# Designing a nanobody against tRNA pseudouridine synthase A

The target is tRNA pseudouridine synthase A from Planctomycetia: MSERTVQLVVSYDGTNYAGWQIQNDQPTIQESIETALLSITGEKIRVTGSGRTDSGVHAIGQVVSFRTESKLSADVLRRALNAELPADIVVRSSRNAASHFNAIDCAIKKRYRYLVQEGRVNDVFSRQYAWFVKKELDFDAMQAAAQHLIGEHDFASFEAAGSERVSTVRHVYDLEVLKSERHEFDKIAIEVEANGFLYNMVRIIVGTLVEVGKGKRPPEWVAEVLAAKDRTIGGMTAPAHGLYLLRVDYPESCWLD

The starting nanobody, numbered sequentially rather than by an antibody scheme: QVQLQESGGGLVQAGDSLRLSCAASGRTFSDLRMGWFRQAPGKEREFVAASGDYDYYADSVKGRFTISRNNAKNTVYLQMNSLKPEDTAVYYCVARDEDESGYVLLPSAWDYWGQGTQVTVSS

The two are predicted to dock like this:
């Protein structure tokens, strides 16, 4: 029987995990999925995730691919995985994919969301899911600042210090600063969509926009940060727990249905 | 910084075989995804093959070309069988980080490019 490729869309709360990538003696998302697949199929399956999320980072739409000789349908695999996985990991959907599909190699673009909770009082129920910034943030200034980052640019200023790379050029297709009001607490969502991301890039963008939101820098400063090509000029790296991988987009040719 | 050096190009007759080699240095080879692009005169760069958990091939070369790698020699190979005049092009070795997301069919998904080696197939 021939091998086939399966695609999963997976959501997870990253709080209790040392990230996506398997590590010795640490709980990880990848290992949880691979262990569940072994239990279900009897196969030692290696899975590929479209983006390695760091410790404490969440996902709404992480895309996973793997190959299997199992005869179980994609939908049966999804249901079996959800029965085996811990409550903080959920397979949202599954499908058979073309034999060439790979979650890393076929990705066209990715979208992240970062949640900031502003104001004087922390929302204790979202302490692991939003970055509490003890200040009222200037939303309009943050929106204006964000415009400077849309397009194709050298994002060297938004790469983690000490990273080695050949190209720091990326194309940011969309960067939105969205205000969401819940009755008790205000949150700001920052969503960014690009063809690819440098290490910590989204978290550095958020940290930089929050400096503008605090009134410490004018919106035009973000253009200066971008032009400087120097990580030390921008804002801090925002905490991991506010970050969510929302979705990853693929060519239509990847799907069999 | 990654350095890529292609070799094995040349002039051959239609129906012949050639094997291209690409030696990589400057990074741990196992951390690199390797592939091949080509550019015929007056045309855009086009994807040929990429080596990974799944080996990718352009439709125009499937069944005729085989990508392989030797990690001990830090080298990727392109075995080209049943060559046709339309395979005439400059062949570029390409690389990127093994775990970097990006559509392998697109030139923009590859950070490192060799100087290229000419393959000419006469009828």
């Amino acid at each position: 029987m021939s091998e086939r490729t399966v695609q999963l869309v997976v959501s997870y709360d990253g709080t209790n995990y040392a990230g996506w990538q398997i590590q010795n003696d640490q709980p990880t998302i990848q290992e949880s999925i691979e262990t569940a697949l072994l239990s279900i199929t009897g196969e030692k399956i290696r899975v590929t995730g479209s983006g390695r999320t760091d410790s404490g980072v969440h996902a709404i739409g992480q895309v996973v691919s793997f190959r299997t000789e199992s005869k179980l349908s994609a939908d049966v695999l999804r249901r079996a995985l959800n029965a085996e996985l811990p409550a903080d990991i959920v397979v949202r959907s599954s499908r058979n994919a073309a034999s060439h599909f790979n979650a890393i190699d076929c990705a066209i673009k990715k979208r992240y969301r970062y949640l900031v909770q502003e104001g004087r009082v922390n929302d204790v129920f979202s302490r692991q899911y939003a970055w509490f910034v003890k200040k009222e943030l200037d939303f309009d200034a943050m929106q204006a600042a964000a415009q400077h980052l849309i397009g194709e640019h050298d994002f060297a200023s938004f790469e983690a210090a000490g990273s080695e790379r050949v190209s720091t050029v990326r194309h940011v297709y969309d960067l939105e600063v969205l205000k969401s009001e819940r009755h008790e607490f205000d949150k700001i969502a920052i969503e960014v969509e690009a063809n690819g991301f440098l290490y910590n890039m989204v978290r550095i963008i958020v940290g930089t926009l929050v400096e503008v939101g605090k009134g410490k820098r004018p919106p035009e400063w973000v253009a200066e940060v971008l032009a400087a090509k120097d990580r030390t000029i921008g804002g801090m790296t925002a905490p991991a727990h506010g970050l969510y991988l929302l979705r990853v987009d693929y060519p239509e040719s990847c799907w069999l249905d | 910084q990654v350095q890529l050096q292609e070799s094995g190009g040349g002039l051959v007759q239609a129906g012949d075989s050639l094997r291209l080699s690409c030696a990589a240095s400057g990074r741990t080879f196992s951390d690199l995804r390797m592939g091949w692009f080509r550019q015929a005169p007056g045309k855009e760069r086009e994807f040929v093959a990429a080596s990974g958990d799944y080996d990718y091939y352009a439709d125009s070369v499937k069944g005729r070309f085989t990508i392989s790698r030797n990690n001990a020699k830090n080298t990727v190979y392109l075995q080209m069988n049943s060559l046709k005049p339309e395979d005439t092009a400059v062949y570029y070795c390409v690389a990127r980080d093994e775990d970097e997301s990006g559509y392998v069919l697109l030139p923009s998904a590859w950070d490192y490019w060799g100087q290229g080696t000419q393959v000419t197939v006469s009828s």

All structures and binding effects here are computed predictions, not experimental measurements.

## CDR3 and its neighbouring loops

Do the binder swaps R96→L, D99→E and Y112→I together strengthen or weaken the complex?

Prediction: They weaken it. In the starting binder's CDR3, R96 forms a salt bridge with target D105, D99 forms one with target R52, and Y112 rests against target V166. The candidate cannot be placed reliably on the target, so its contacts are unknown, and no single swap can be blamed.

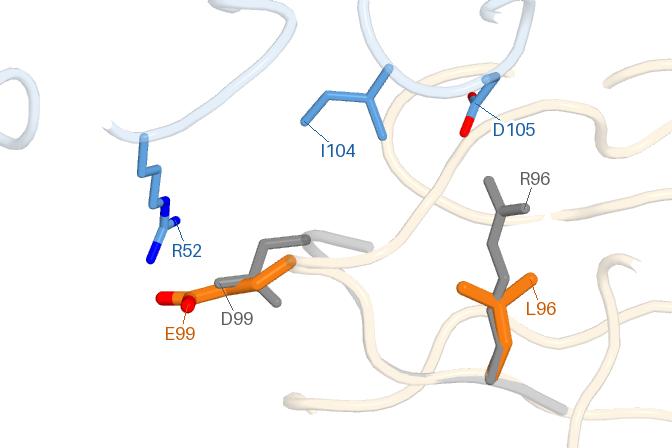
D99→E and R96→L, overlaid on the starting pose, with old side chains in gray, new ones in orange and target R52, I104 and D105 in blue. Here and below, any dashes link polar atoms that lie close in one sampled model; the text follows the consensus of the predictions, so the two can differ.

How would you rate Y112→V on its own?

Prediction: Most likely a large benefit, and this candidate becomes the current lead. The tyrosine lay against target V166, whereas valine only grazes it. A smaller side chain may let the loop settle better, though the contacts do not explain so large a gain.

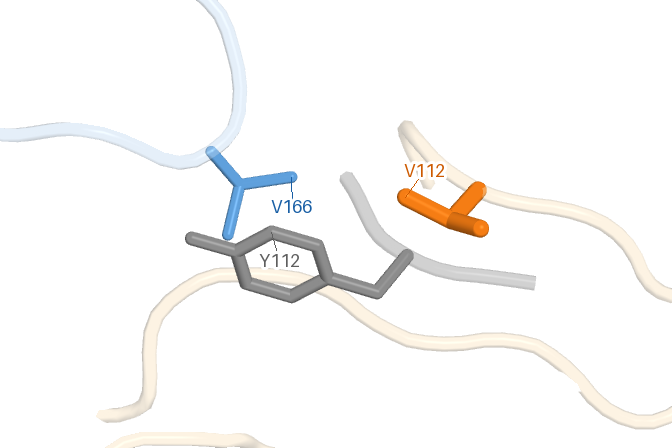
Y112→V beside target V166.

Does combining Y54→D, E100→Q and Y103→L favour binding or disfavour it?

Prediction: It disfavours it. In CDR2, binder position 54 trades aromatic packing against target R67, S99 and H100 for a salt bridge with R67. Neutral Q100 loses the salt bridges that glutamate makes with target R165 and R170, and binder S101 loses its hydrogen bond to the backbone of target S50. L103 preserves the contacts with target C106, P251 and A107, so the other two swaps are the likelier causes.

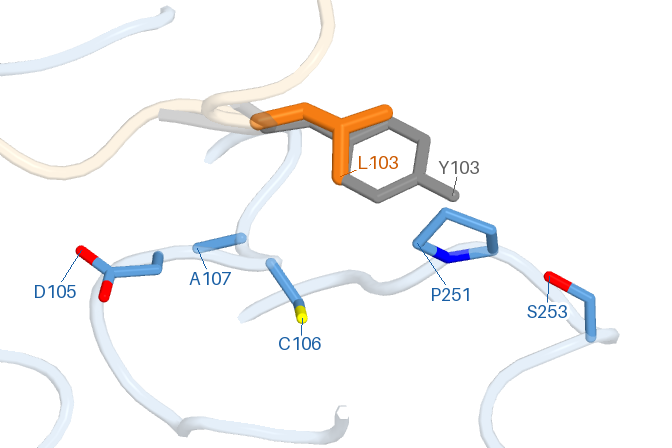
Y103→L among target D105, C106, A107, P251 and S253.

Suppose your budget covers only improved binders. Does a candidate with R33→T, G102→N and Y103→K qualify?

Prediction: It doesn't; binding falls steeply, and no dependable pose emerges. In the current lead, R33 of CDR1 pairs with target D105, while G102 and Y103 make backbone hydrogen bonds with target I104 and A107. Threonine cannot supply the charge, and lysine may suit target C106 and P251 less well than a ring does, but these effects cannot be separated.

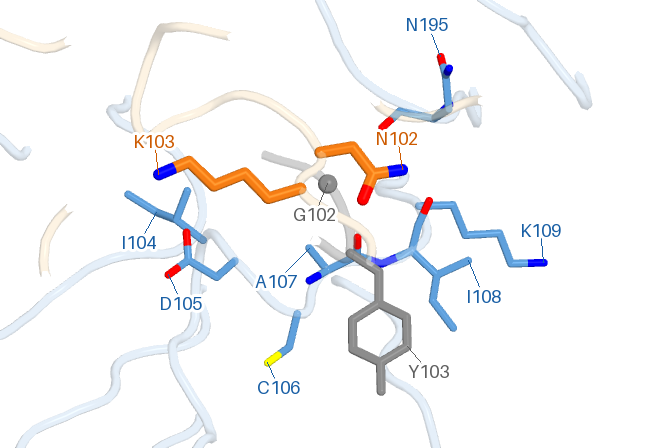
Y103→K and G102→N, overlaid on the current lead's pose near target I104, D105, C106 and A107.

## The margins of the interface

What verdict would you give the binder swap L105→G?

Prediction: Strongly unfavourable; binding goes down. Neither residue makes steady contact with the target, yet binder Y56 loses a hydrogen bond to target D105. Leucine may support the shape of CDR3, and flexible glycine could loosen both that loop and its neighbours.

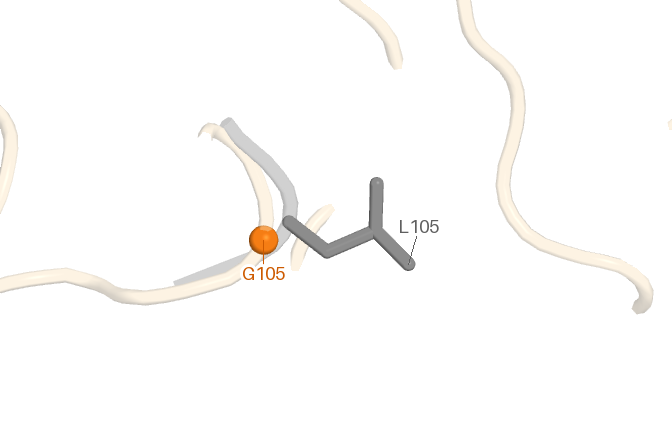
L105→G in the binder, with no target residue close enough to draw.

What do G52→S, E98→K and S108→D together do to affinity?

Prediction: They raise it, and all three pass into the current lead. None of these binder positions had a steady contact before. Now S52 hydrogen-bonds to target D105, K98 brushes target I104, and D108 still has no lasting partner. The new bond is a plausible contributor, although it is not tested alone.

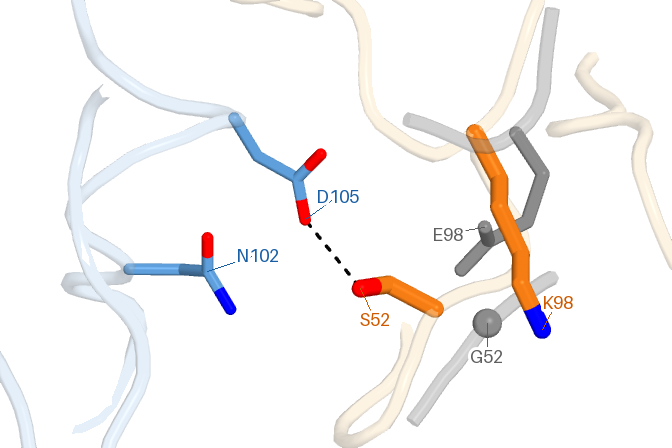
G52→S and E98→K near target N102 and D105.

## Around target I104 and D105

Do D53→P, R96→E and D111→E strengthen or weaken the complex?

Prediction: They weaken it greatly. Binder position 96 loses its salt bridge with target D105 and only skims target V166. E111 keeps the packing against target V166 and S167, and position 53 makes only light contact before and after. An acid near target D105, or a proline constraining CDR2, may outweigh the new contact between binder Y54 and target N102.

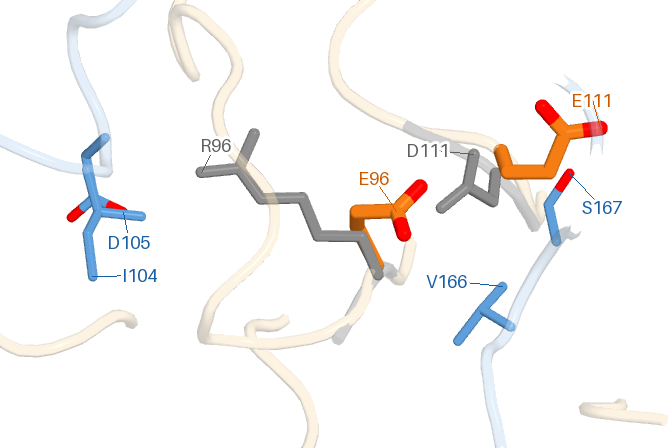
D111→E and R96→E with target I104, D105, V166 and S167.

How would you rate the combination of S52→A, R96→H and G102→R?

Prediction: Beneficial, most likely, and the current lead takes all three. A52 and H96 give up a hydrogen bond and a salt bridge to target D105. R102 keeps the backbone bond to target I104 but brings its positive charge close to target R170, as binder R27 now does to target R165. These apparent costs may be offset by binder D53, which gains packing against target N102 and a backbone hydrogen bond to target D105.

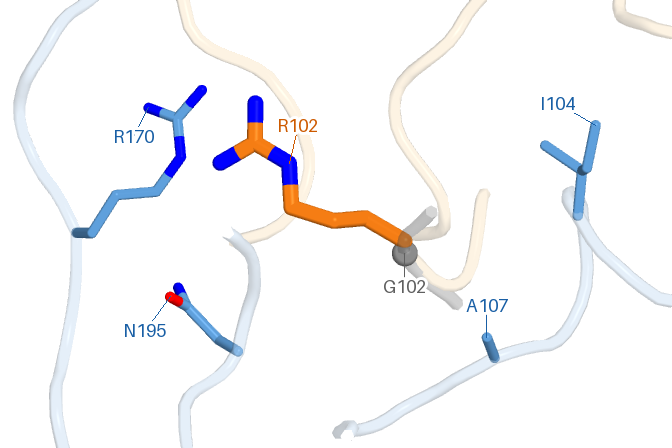
G102→R among target I104, A107, R170 and N195.

Does the single reversal R102→G favour binding or disfavour it?

Prediction: It disfavours it, even though it removes the like charge near target R170. The backbone bond shifts from target I104 to A107, and binder D53 stops packing against target D105 while gaining a hydrogen bond to target T48. Arginine itself therefore seems to help, perhaps by influencing how the loops sit.

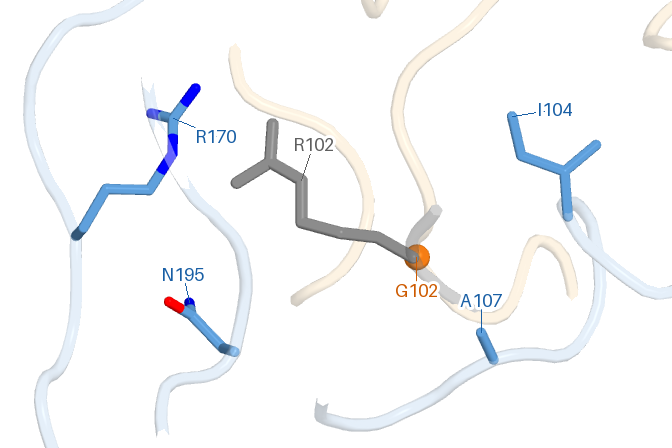
R102→G with target I104, A107, R170 and N195.

On a budget reserved for improvements, does H96→R qualify?

Prediction: It doesn't; binding is about flat, so H96 stays. The salt bridge with target D105 returns, and binder Y56 gains contact with target C106. Meanwhile binder D53 loses both its packing and its like-charge proximity to target D105, and Y54 loses packing against target N102. The gains and losses appear to cancel.

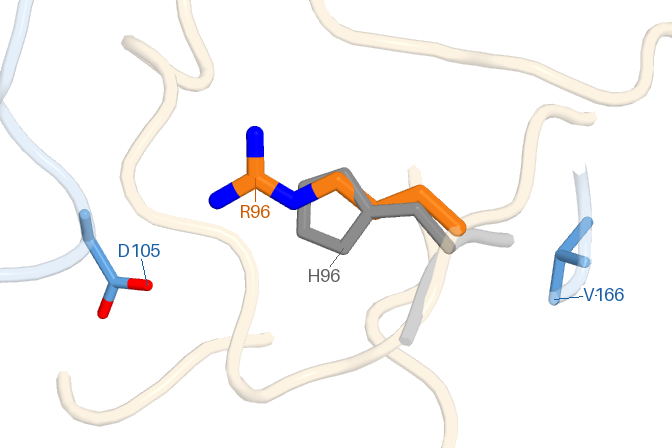
H96→R near target D105 and V166.

What is your verdict on H96→R, R102→G and L105→G together?

Prediction: Very unfavourable; binding drops sharply. R96 regains its salt bridge and G102 keeps the backbone bond to target I104, but binder D53 and Y54 each lose a contact with target D105. Binder position 105 still has no steady partner. Both glycine swaps hurt when tried alone, so they probably account for this result.

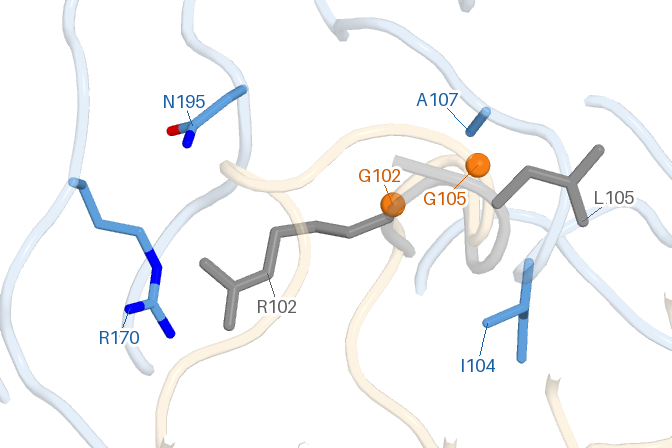
R102→G and L105→G with target I104, A107, R170 and N195.

## Across the binding loops

What happens to affinity with D53→M, Y56→R and D97→F?

Prediction: It is greatly reduced, and the candidate has no trustworthy pose. In the current lead, D53 hydrogen-bonds to target N102, Y56 to target H100 and D105, and D97 to the backbone of target V166. D97 also forms a salt bridge with target R165. Replacing all three probably disrupts two polar networks at once.

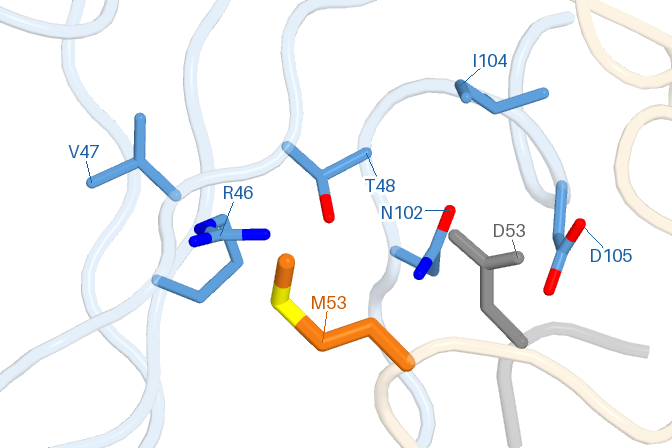
D53→M near target T48, N102, I104 and D105.

Does R102→Q strengthen or weaken the complex?

Prediction: It weakens it substantially. Glutamine keeps the backbone bond to target I104, and the like-charge pairings at target R170 and R165 both disappear, so the contacts do not explain the loss. Since glycine also falls short, the position seems to prefer something about arginine, possibly its reach or charge.

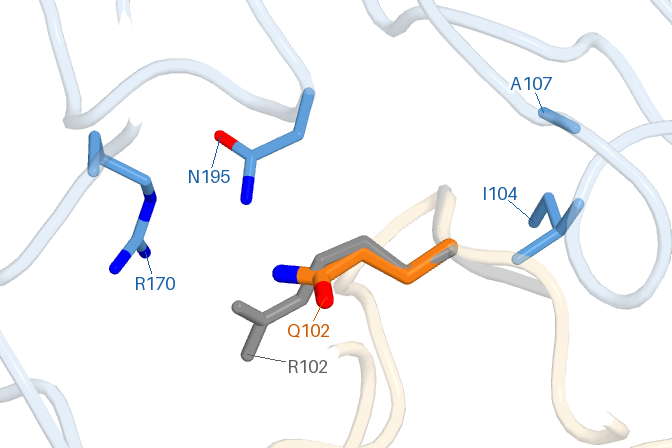
R102→Q beside target I104, A107, R170 and N195.

How would you rate L32→I, A52→V and S101→Y as a set?

Prediction: Most likely very harmful, with no reliable placement on the target. In the current lead, L32 and A52 lightly touch target V166 and D105 respectively, while S101 bonds to the backbone of target S50 and nestles against target I104. Tyrosine may be too large for that spot, though the two branched replacements could also disturb their loops.

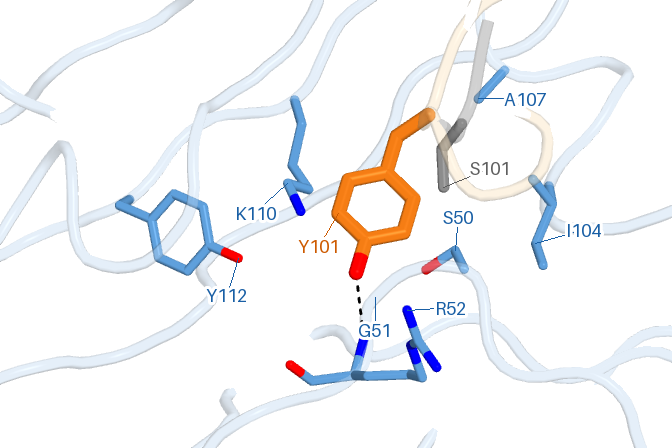
S101→Y among target S50, G51, R52, I104 and A107.

## The whole interface

The best design overall carries G52→A, R96→H, E98→K, G102→R, S108→D and Y112→V, and is predicted to bind far better than the starting nanobody.

Its sequence: QVQLQESGGGLVQAGDSLRLSCAASGRTFSDLRMGWFRQAPGKEREFVAASADYDYYADSVKGRFTISRNNAKNTVYLQMNSLKPEDTAVYYCVAHDKDESRYVLLPDAWDVWGQGTQVTVSS

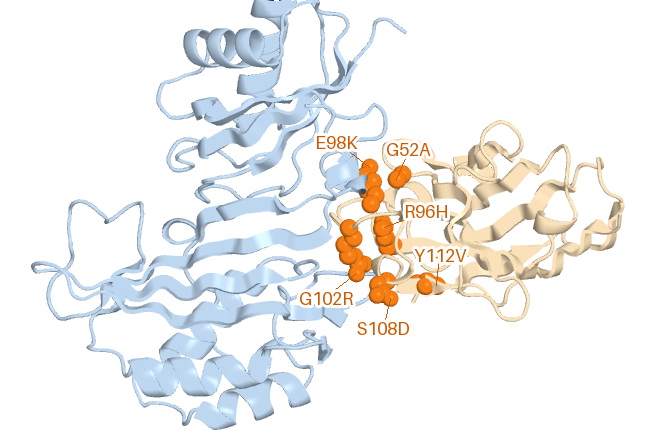
The final complex, with the target in pale blue, the binder in pale orange and side chains that differ from the start as orange spheres.

The predictions favour a binder that surrounds target D105 with a positive R33 and the polar and aromatic CDR2 residues D53, Y54 and Y56. Binder positions 102 to 104 pair backbone to backbone with target I104, A107 and D105, while Y103 covers target C106 and P251. Acids at binder positions 97, 99 and 100 meet target R165, R52 and R170.

Single swaps give the firmest guidance for the binder: valine over tyrosine at 112, arginine over glycine or glutamine at 102, and leucine over glycine at 105. Histidine and arginine serve about equally at 96. With less certainty, because the swaps come in groups, the predictions argue against removing the charges at 33, 97 or 100, replacing the interface tyrosines, or introducing an acid at 96, proline at 53 or bulk at 101.